# Side-chain swaps in an antibody against a plant UBC domain

The target was a UBC core domain-containing protein from rosids, a member of the fold family typical of ubiquitin-conjugating enzymes. The site addressed by the binder, an antibody Fv, comprised one face of a helix and the loops around it.

Target sequence: MEISEHSVQKKSAPSGSKTDWEGGYFPLTLNFSEEYPSKPPKCKFPNGFFHPNVYPSGIVCLSILSERGGWRPSITVKQILVGIQDLLDQPNATDAAQTEGHQLYVSNPNEYRKRVQQQVLQYPQSL

Starting Fv: VH: QVQLVQSGAEVKKPGASVKVSCKAFGYISTADNRHWVRQAPGQGLEWVGWIIPDDGATNYAQKFQGRVTMTRDTSISTAYMELSRLRSDDTAVYYCARLLLRLLALDIWGQGTMVTVSS VL: DIQMTQSPSSVSASVGDRVTIACRASESVYKLLNWYQQRPGKAPQLLIYAASSLHSGVPSRFSGSGSGTDFTLTINSLQPEDFATYYCQQSKGYTYTFGGGTKLEIK

Backbone model:
Amino acid sequence: MEISEHSVQKKSAPSGSKTDWEGGYFPLTLNFSEEYPSKPPKCKFPNGFFHPNVYPSGIVCLSILSERGGWRPSITVKQILVGIQDLLDQPNATDAAQTEGHQLYVSNPNEYRKRVQQQVLQYPQSL
Amino acid sequence: QVQLVQSGAEVKKPGASVKVSCKAFGYISTADNRHWVRQAPGQGLEWVGWIIPDDGATNYAQKFQGRVTMTRDTSISTAYMELSRLRSDDTAVYYCARLLLRLLALDIWGQGTMVTVSS
Amino acid sequence: DIQMTQSPSSVSASVGDRVTIACRASESVYKLLNWYQQRPGKAPQLLIYAASSLHSGVPSRFSGSGSGTDFTLTINSLQPEDFATYYCQQSKGYTYTFGGGTKLEIK
């Protein structure tokens, strides 16, 4: 088993578009089992990370990370990180991994936005 | 905002080769596959293959093995598809499209390039 | 390669009708099935990914269902702009094969 540590962030797009996730530096661990690359790594944010497609344990729910979904051995670590980065500000509303994040995302977007902004402030760039 | 723009229409004779370009504009990751899909006149969509711009890895449909080559030049954000030993039944519109990894789906398509193969 | 079969090949319908289009894979693709709409003379556009997830900007009258080998696209209350050709496509393997298409025509 091998562990790889990363920091996932959303930067301003060249077009000037901003997301509520900008400014956050979110730690992500990738745990590679002995069956990798036949099986995907477990990709994990901190416990309790707020996002509709992240389980309470911090495990990311994304089809390219699913053994019985879109995982294939040719998927690179860079592709995984790009996919997770894209997921931050583009949740899949039909695939709830946590109740509160999903409910706020679909039913109360103003409060969802506030919770995202609060979380971003908790993850500044480390020195 | 994000778009894929392809090279212009081509007319070729049987036995020749054609190379179609697909330039990315806007924020499009080089980790996302570029797919090539063709459509003969009045026919359905046929998957040709994909390339990953980051490392140049490719995969081709079995039907095109040995005749298609996909390449890229990341310095100009451009992917290429070259089809050799052209036949009249290669006459089609050739599309490039981005596979968005988050969706595993082709979310951005180029405008298409008509390739006509005639004697 | 995974073979994708669509039915029917064409459908004639009126504005306001409900239409269902079927797609069958030769082996399980789990939920890795996409639907595309192609209007005459235009490039295809993504409608649905992962069997049932609507792409951004797609009207809620479109819906998808299924898993494994059998999938459906449903269009509720057809609008004039929905008359087009529809394609399914699997994204499970290293290949990304399409169904043969279903042309939806105005009655």

Heavy- and light-chain residues carry the prefixes H: and L:, target residues carry none, and numbering is sequential along each chain. All structures, and all judgments of how a swap affected binding, were computed rather than measured.

In the starting model, H:A31 and H:L101 lay against Q79 on the helix, while H:D54 paired with K78 and H:R102 with D86. H:L104 and the light chain met the loop running from I64 to R72.

## 1. H:N33E/L:Y30H

In brief, predicted binding was far better. H:N33 had only grazed Q79, whereas the glutamate formed a salt bridge with R72. The histidine lay against R68, as the tyrosine had. Although R72 lost hydrogen bonds to the L:S91 and L:K92 backbone, the new charge pair offered a plausible explanation. Neither swap was tested alone, and both were carried forward.

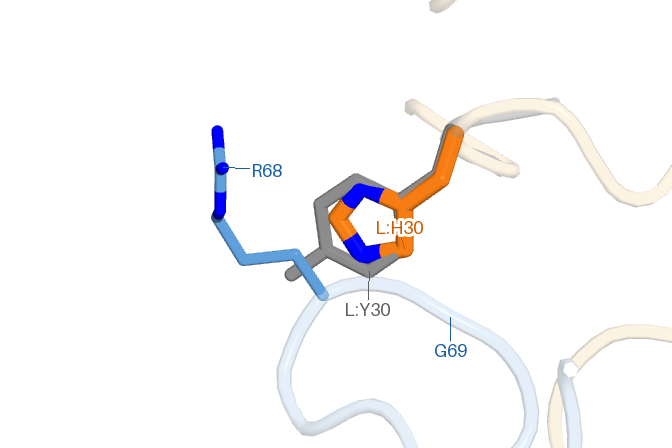
L:Y30H beside R68 and G69, with the old side chain gray, the new one orange and target residues blue. In every panel, a dashed line is a polar contact in that particular model; only those that persist from model to model count as bonds in the text.

## 2. L:L32N/L:G93L

The modelled complex was likely looser than with the best design so far. Asparagine replaced the packing of L:L32 on G69 and G70 with hydrogen bonds to their backbone, which may not have repaid the cost of shedding water. Leucine at L:93 lost the glycine's backbone hydrogen bond to R72.

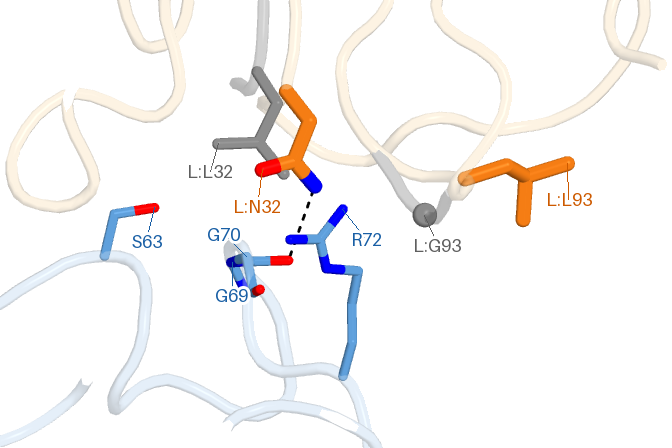
L:L32N/L:G93L with S63, G69, G70 and R72.

## 3. H:L104V/L:Y94Q

In the calculations, this candidate appeared to compromise binding. H:L104 had rested on I64 and G70, but the shorter valine scarcely reached the loop. Glutamine kept neither the tyrosine's packing against R72 and S74 nor its hydrogen bond to S74. Either loss could have been responsible.

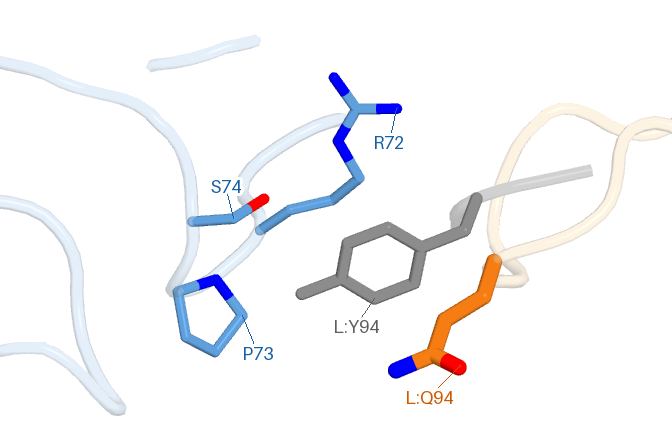
L:Y94Q beside R72, P73 and S74.

## 4. H:D32P/L:H30Y

The prediction was, in a word, worse. Proline, like the aspartate, only brushed the helix, and the restored tyrosine lay against R68 and G69. Elsewhere, H:R102 lost its D86 salt bridge and L87 packing but gained a hydrogen bond to Q90, suggesting that the rigid proline might have disturbed neighboring loops.

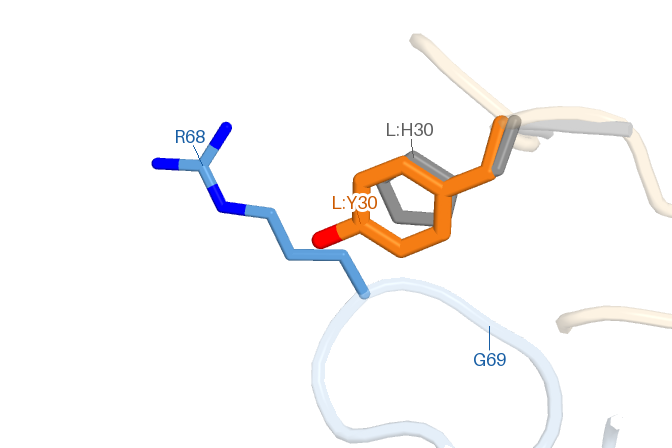
L:H30Y beside R68 and G69.

## 5. H:I52V

The complex bearing H:I52V was predicted to be tighter, and the swap was kept. Both isoleucine and valine only grazed Q79, so the contacts did not explain the gain. A slightly smaller side chain that remained hydrophobic may have fitted better within CDR-H2.

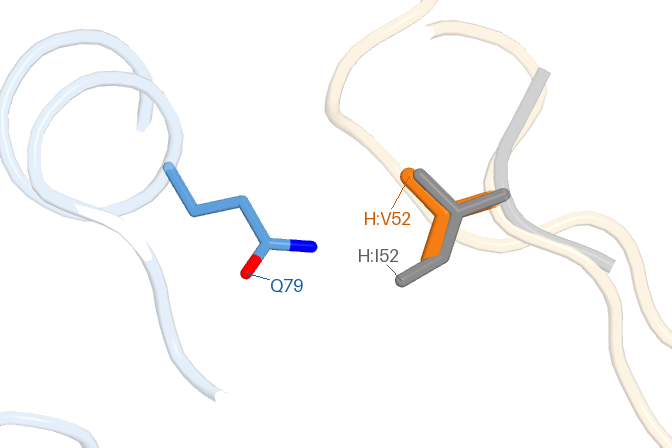
H:I52V near Q79.

## 6. H:D54R/H:L100Y

These swaps appeared to compromise computed binding severely, and the antibody adopted a different pose. Reversing the charge at H:54 removed the salt bridge with K78 and left the arginine near the similarly charged R113, probably an unfavorable exchange. H:L100 had lightly touched D86, while the tyrosine found no lasting partner.

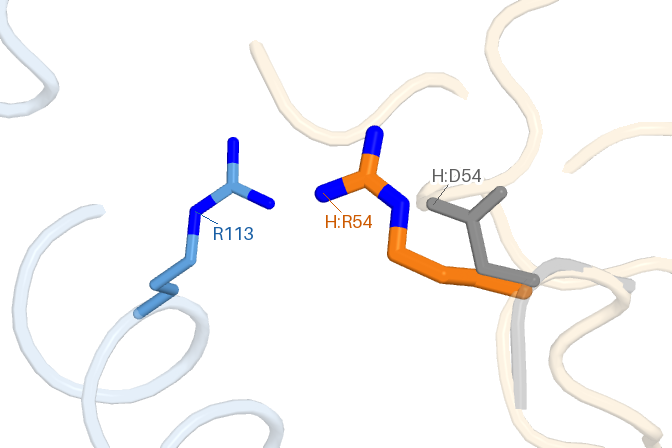
H:D54R near R113, with the old binder laid onto the new pose.

## 7. H:L104I/L:Y94D

Put simply, predicted binding was worse. Isoleucine preserved the leucine's contacts with S63, I64 and G70. Aspartate, although opposite in charge to R72, hardly reached it and gave up the tyrosine's packing and its hydrogen bond to the S74 backbone. Loss of the aromatic ring therefore seemed the likelier cause.

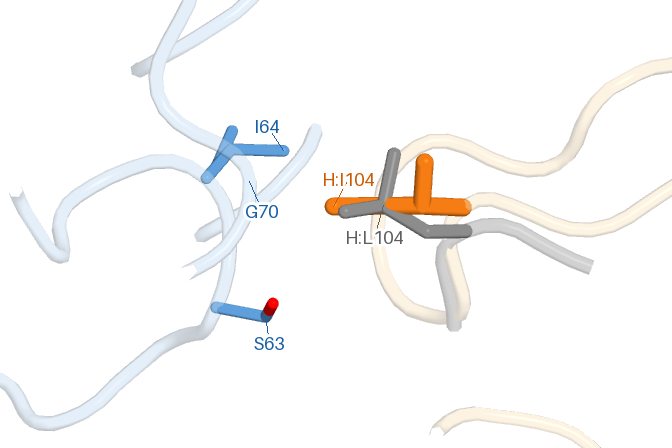
H:L104I with S63, I64 and G70.

## 8. H:S29M/H:R102F

This candidate was expected to form a looser complex than the best design so far. Methionine lost the serine's marginal contact with V82. Phenylalanine covered D86, L87 and Q90, as arginine had, and reached G83, but made no polar bonds, while H:L104 lost contact with S63. The rigid ring may have fitted awkwardly, though the swaps were not separated.

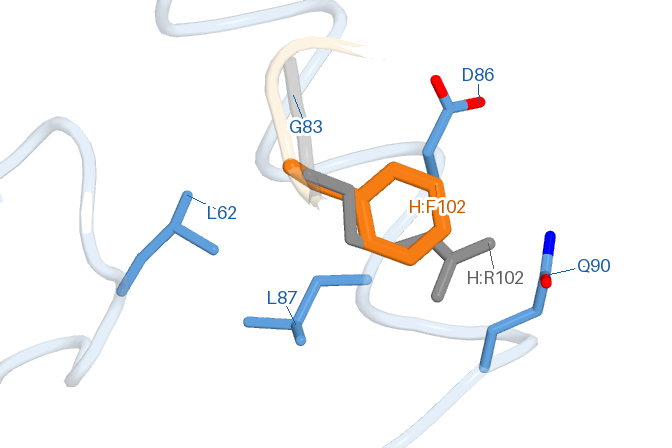
H:R102F among L62, G83, D86, L87 and Q90.

## 9. H:A31Y/L:Y94Q

According to the models, this pair greatly weakened binding. Tyrosine at H:31 retained the alanine's backbone hydrogen bond to Q79 but no longer packed against that residue, and the salt bridge from H:D54 to K78 disappeared, possibly through crowding. Glutamine at L:94 still touched R72 but lost S74.

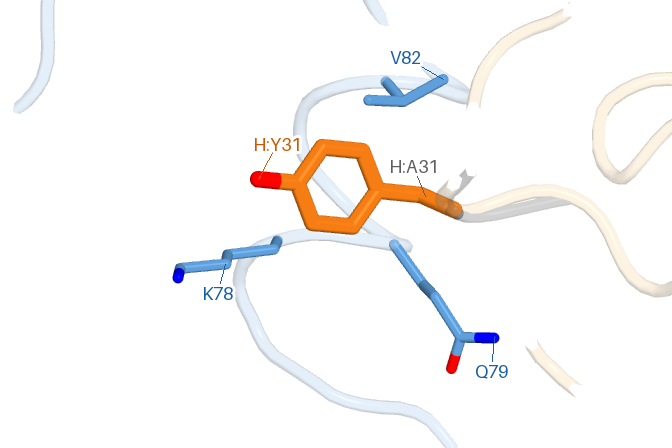
H:A31Y beside K78, Q79 and V82.

## 10. H:L103R

The computed verdict was far worse. H:L103 had made no persistent contact with the target, yet with arginine there the antibody could not be placed reliably. Contacts thus offered no explanation, although the leucine may have supported the shape of CDR-H3.

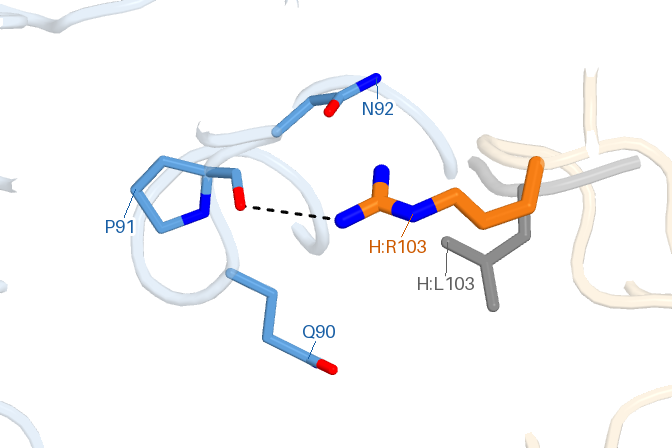
H:L103R with Q90, P91 and N92.

## 11. H:V52N

The modelled complex was likely looser with H:V52N. Valine had grazed Q79, and asparagine grazed both T76 and Q79. H:T30 and H:W50 gained contacts with K78 and R72, respectively, but L:Y94 lost its hydrogen bond to the S74 backbone. Position H:52 seemed to favor nonpolar character as well as small size.

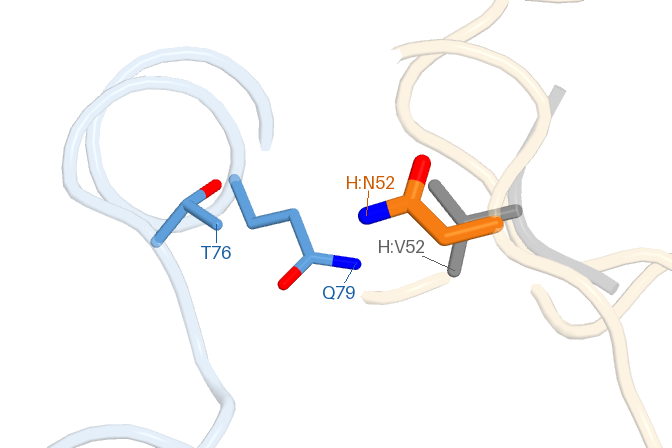
H:V52N near T76 and Q79.

## 12. H:V52F/H:L104T

In the predictions, this candidate appeared to impair binding sharply. No dependable pose emerged, so new contacts could not be assigned. Phenylalanine may have been too bulky for the valine's place near Q79, and threonine too short and polar to replace leucine against I64 and G70.

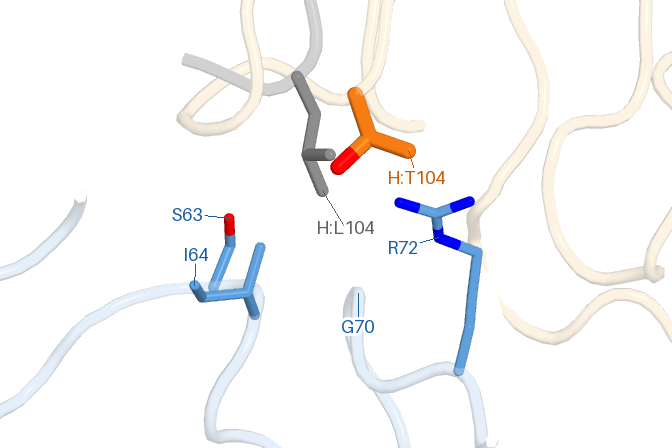
H:L104T with S63, I64, G70 and R72.

## 13. H:R102L/L:L32V

In a word, predicted binding was better, and both swaps were retained. Leucine kept the arginine's packing against D86, L87 and Q90 without its salt bridge or hydrogen bond, suggesting that aliphatic contact sufficed there. Valine at L:32 held G69 but released G70, and H:D32 now lay near the like-charged D86. These contacts did not account for the gain, though a lower cost of burying charge may have contributed.

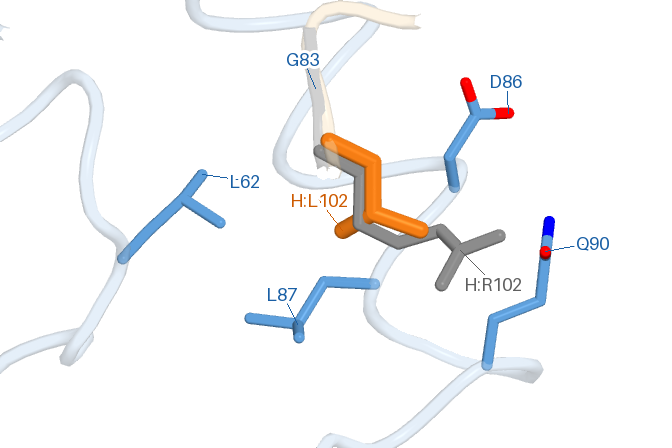
H:R102L among L62, G83, D86, L87 and Q90.

## 14. L:H30Q/L:Y94L

The resulting complex was computed to be looser than with the best design so far. Glutamine stayed against R68 but lacked the histidine's hydrogen bond to its backbone. Leucine barely met the loop where tyrosine had covered R72, P73 and S74. A new hydrogen bond from L:K92 to the G69 backbone apparently did not compensate.

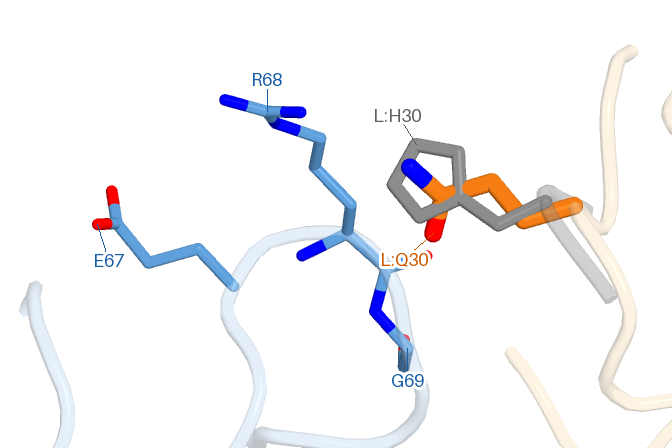
L:H30Q beside E67, R68 and G69.

## 15. H:E33D

H:E33D appeared to reduce modelled binding. The salt bridge with R72 survived, but L:H30 lost its hydrogen bond to the R68 backbone. The shorter acid may have reached R72 only by shifting the fit along the loop.

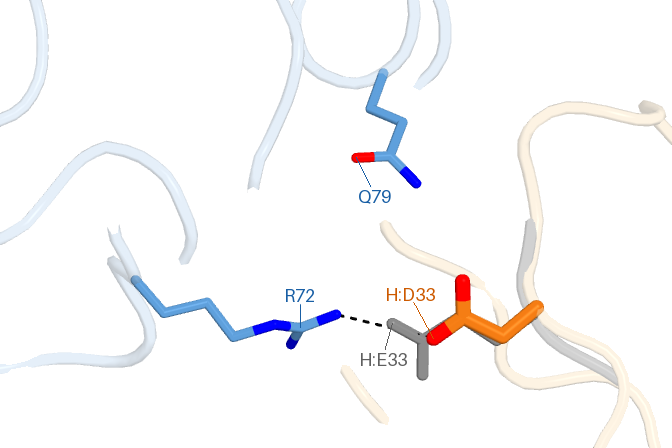
H:E33D with R72 and Q79.

## What the target favored

The best design overall carried H:N33E/H:I52V/H:R102L/L:Y30H/L:L32V. It was predicted to bind far better than the starting Fv, with a confidently modelled interface.

Final Fv: VH: QVQLVQSGAEVKKPGASVKVSCKAFGYISTADERHWVRQAPGQGLEWVGWIVPDDGATNYAQKFQGRVTMTRDTSISTAYMELSRLRSDDTAVYYCARLLLLLLALDIWGQGTMVTVSS VL: DIQMTQSPSSVSASVGDRVTIACRASESVHKVLNWYQQRPGKAPQLLIYAASSLHSGVPSRFSGSGSGTDFTLTINSLQPEDFATYYCQQSKGYTYTFGGGTKLEIK

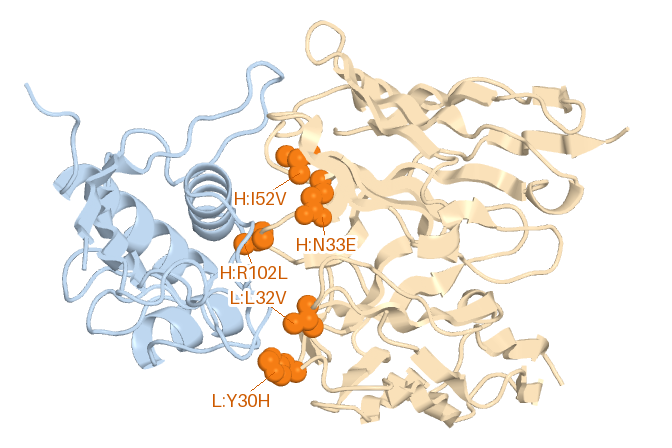
The final complex, with the target pale blue, the binder pale orange and side chains that differ from the start as orange spheres.

Along the helix, the predictions favored a small residue at H:31 against Q79 and V82, an acid at H:54 for K78, and leucine at H:102 across D86, L87 and Q90. Along the loop, they favored glutamate over aspartate at H:33 for R72, leucine at H:104 for I64 and G70, histidine at L:30 for R68, an aliphatic residue at L:32 for G69, and tyrosine at L:94 over R72 to S74. Behind these contacts, valine suited H:52 and leucine suited H:103.

The predictions argued against positive charge at H:54 or H:103, bulky rings at H:31 or H:52, asparagine at H:52, and replacing H:L104 or L:Y94. Only the preferences at H:33, H:52 and H:103 rested on single swaps; the others were inferred from pairs.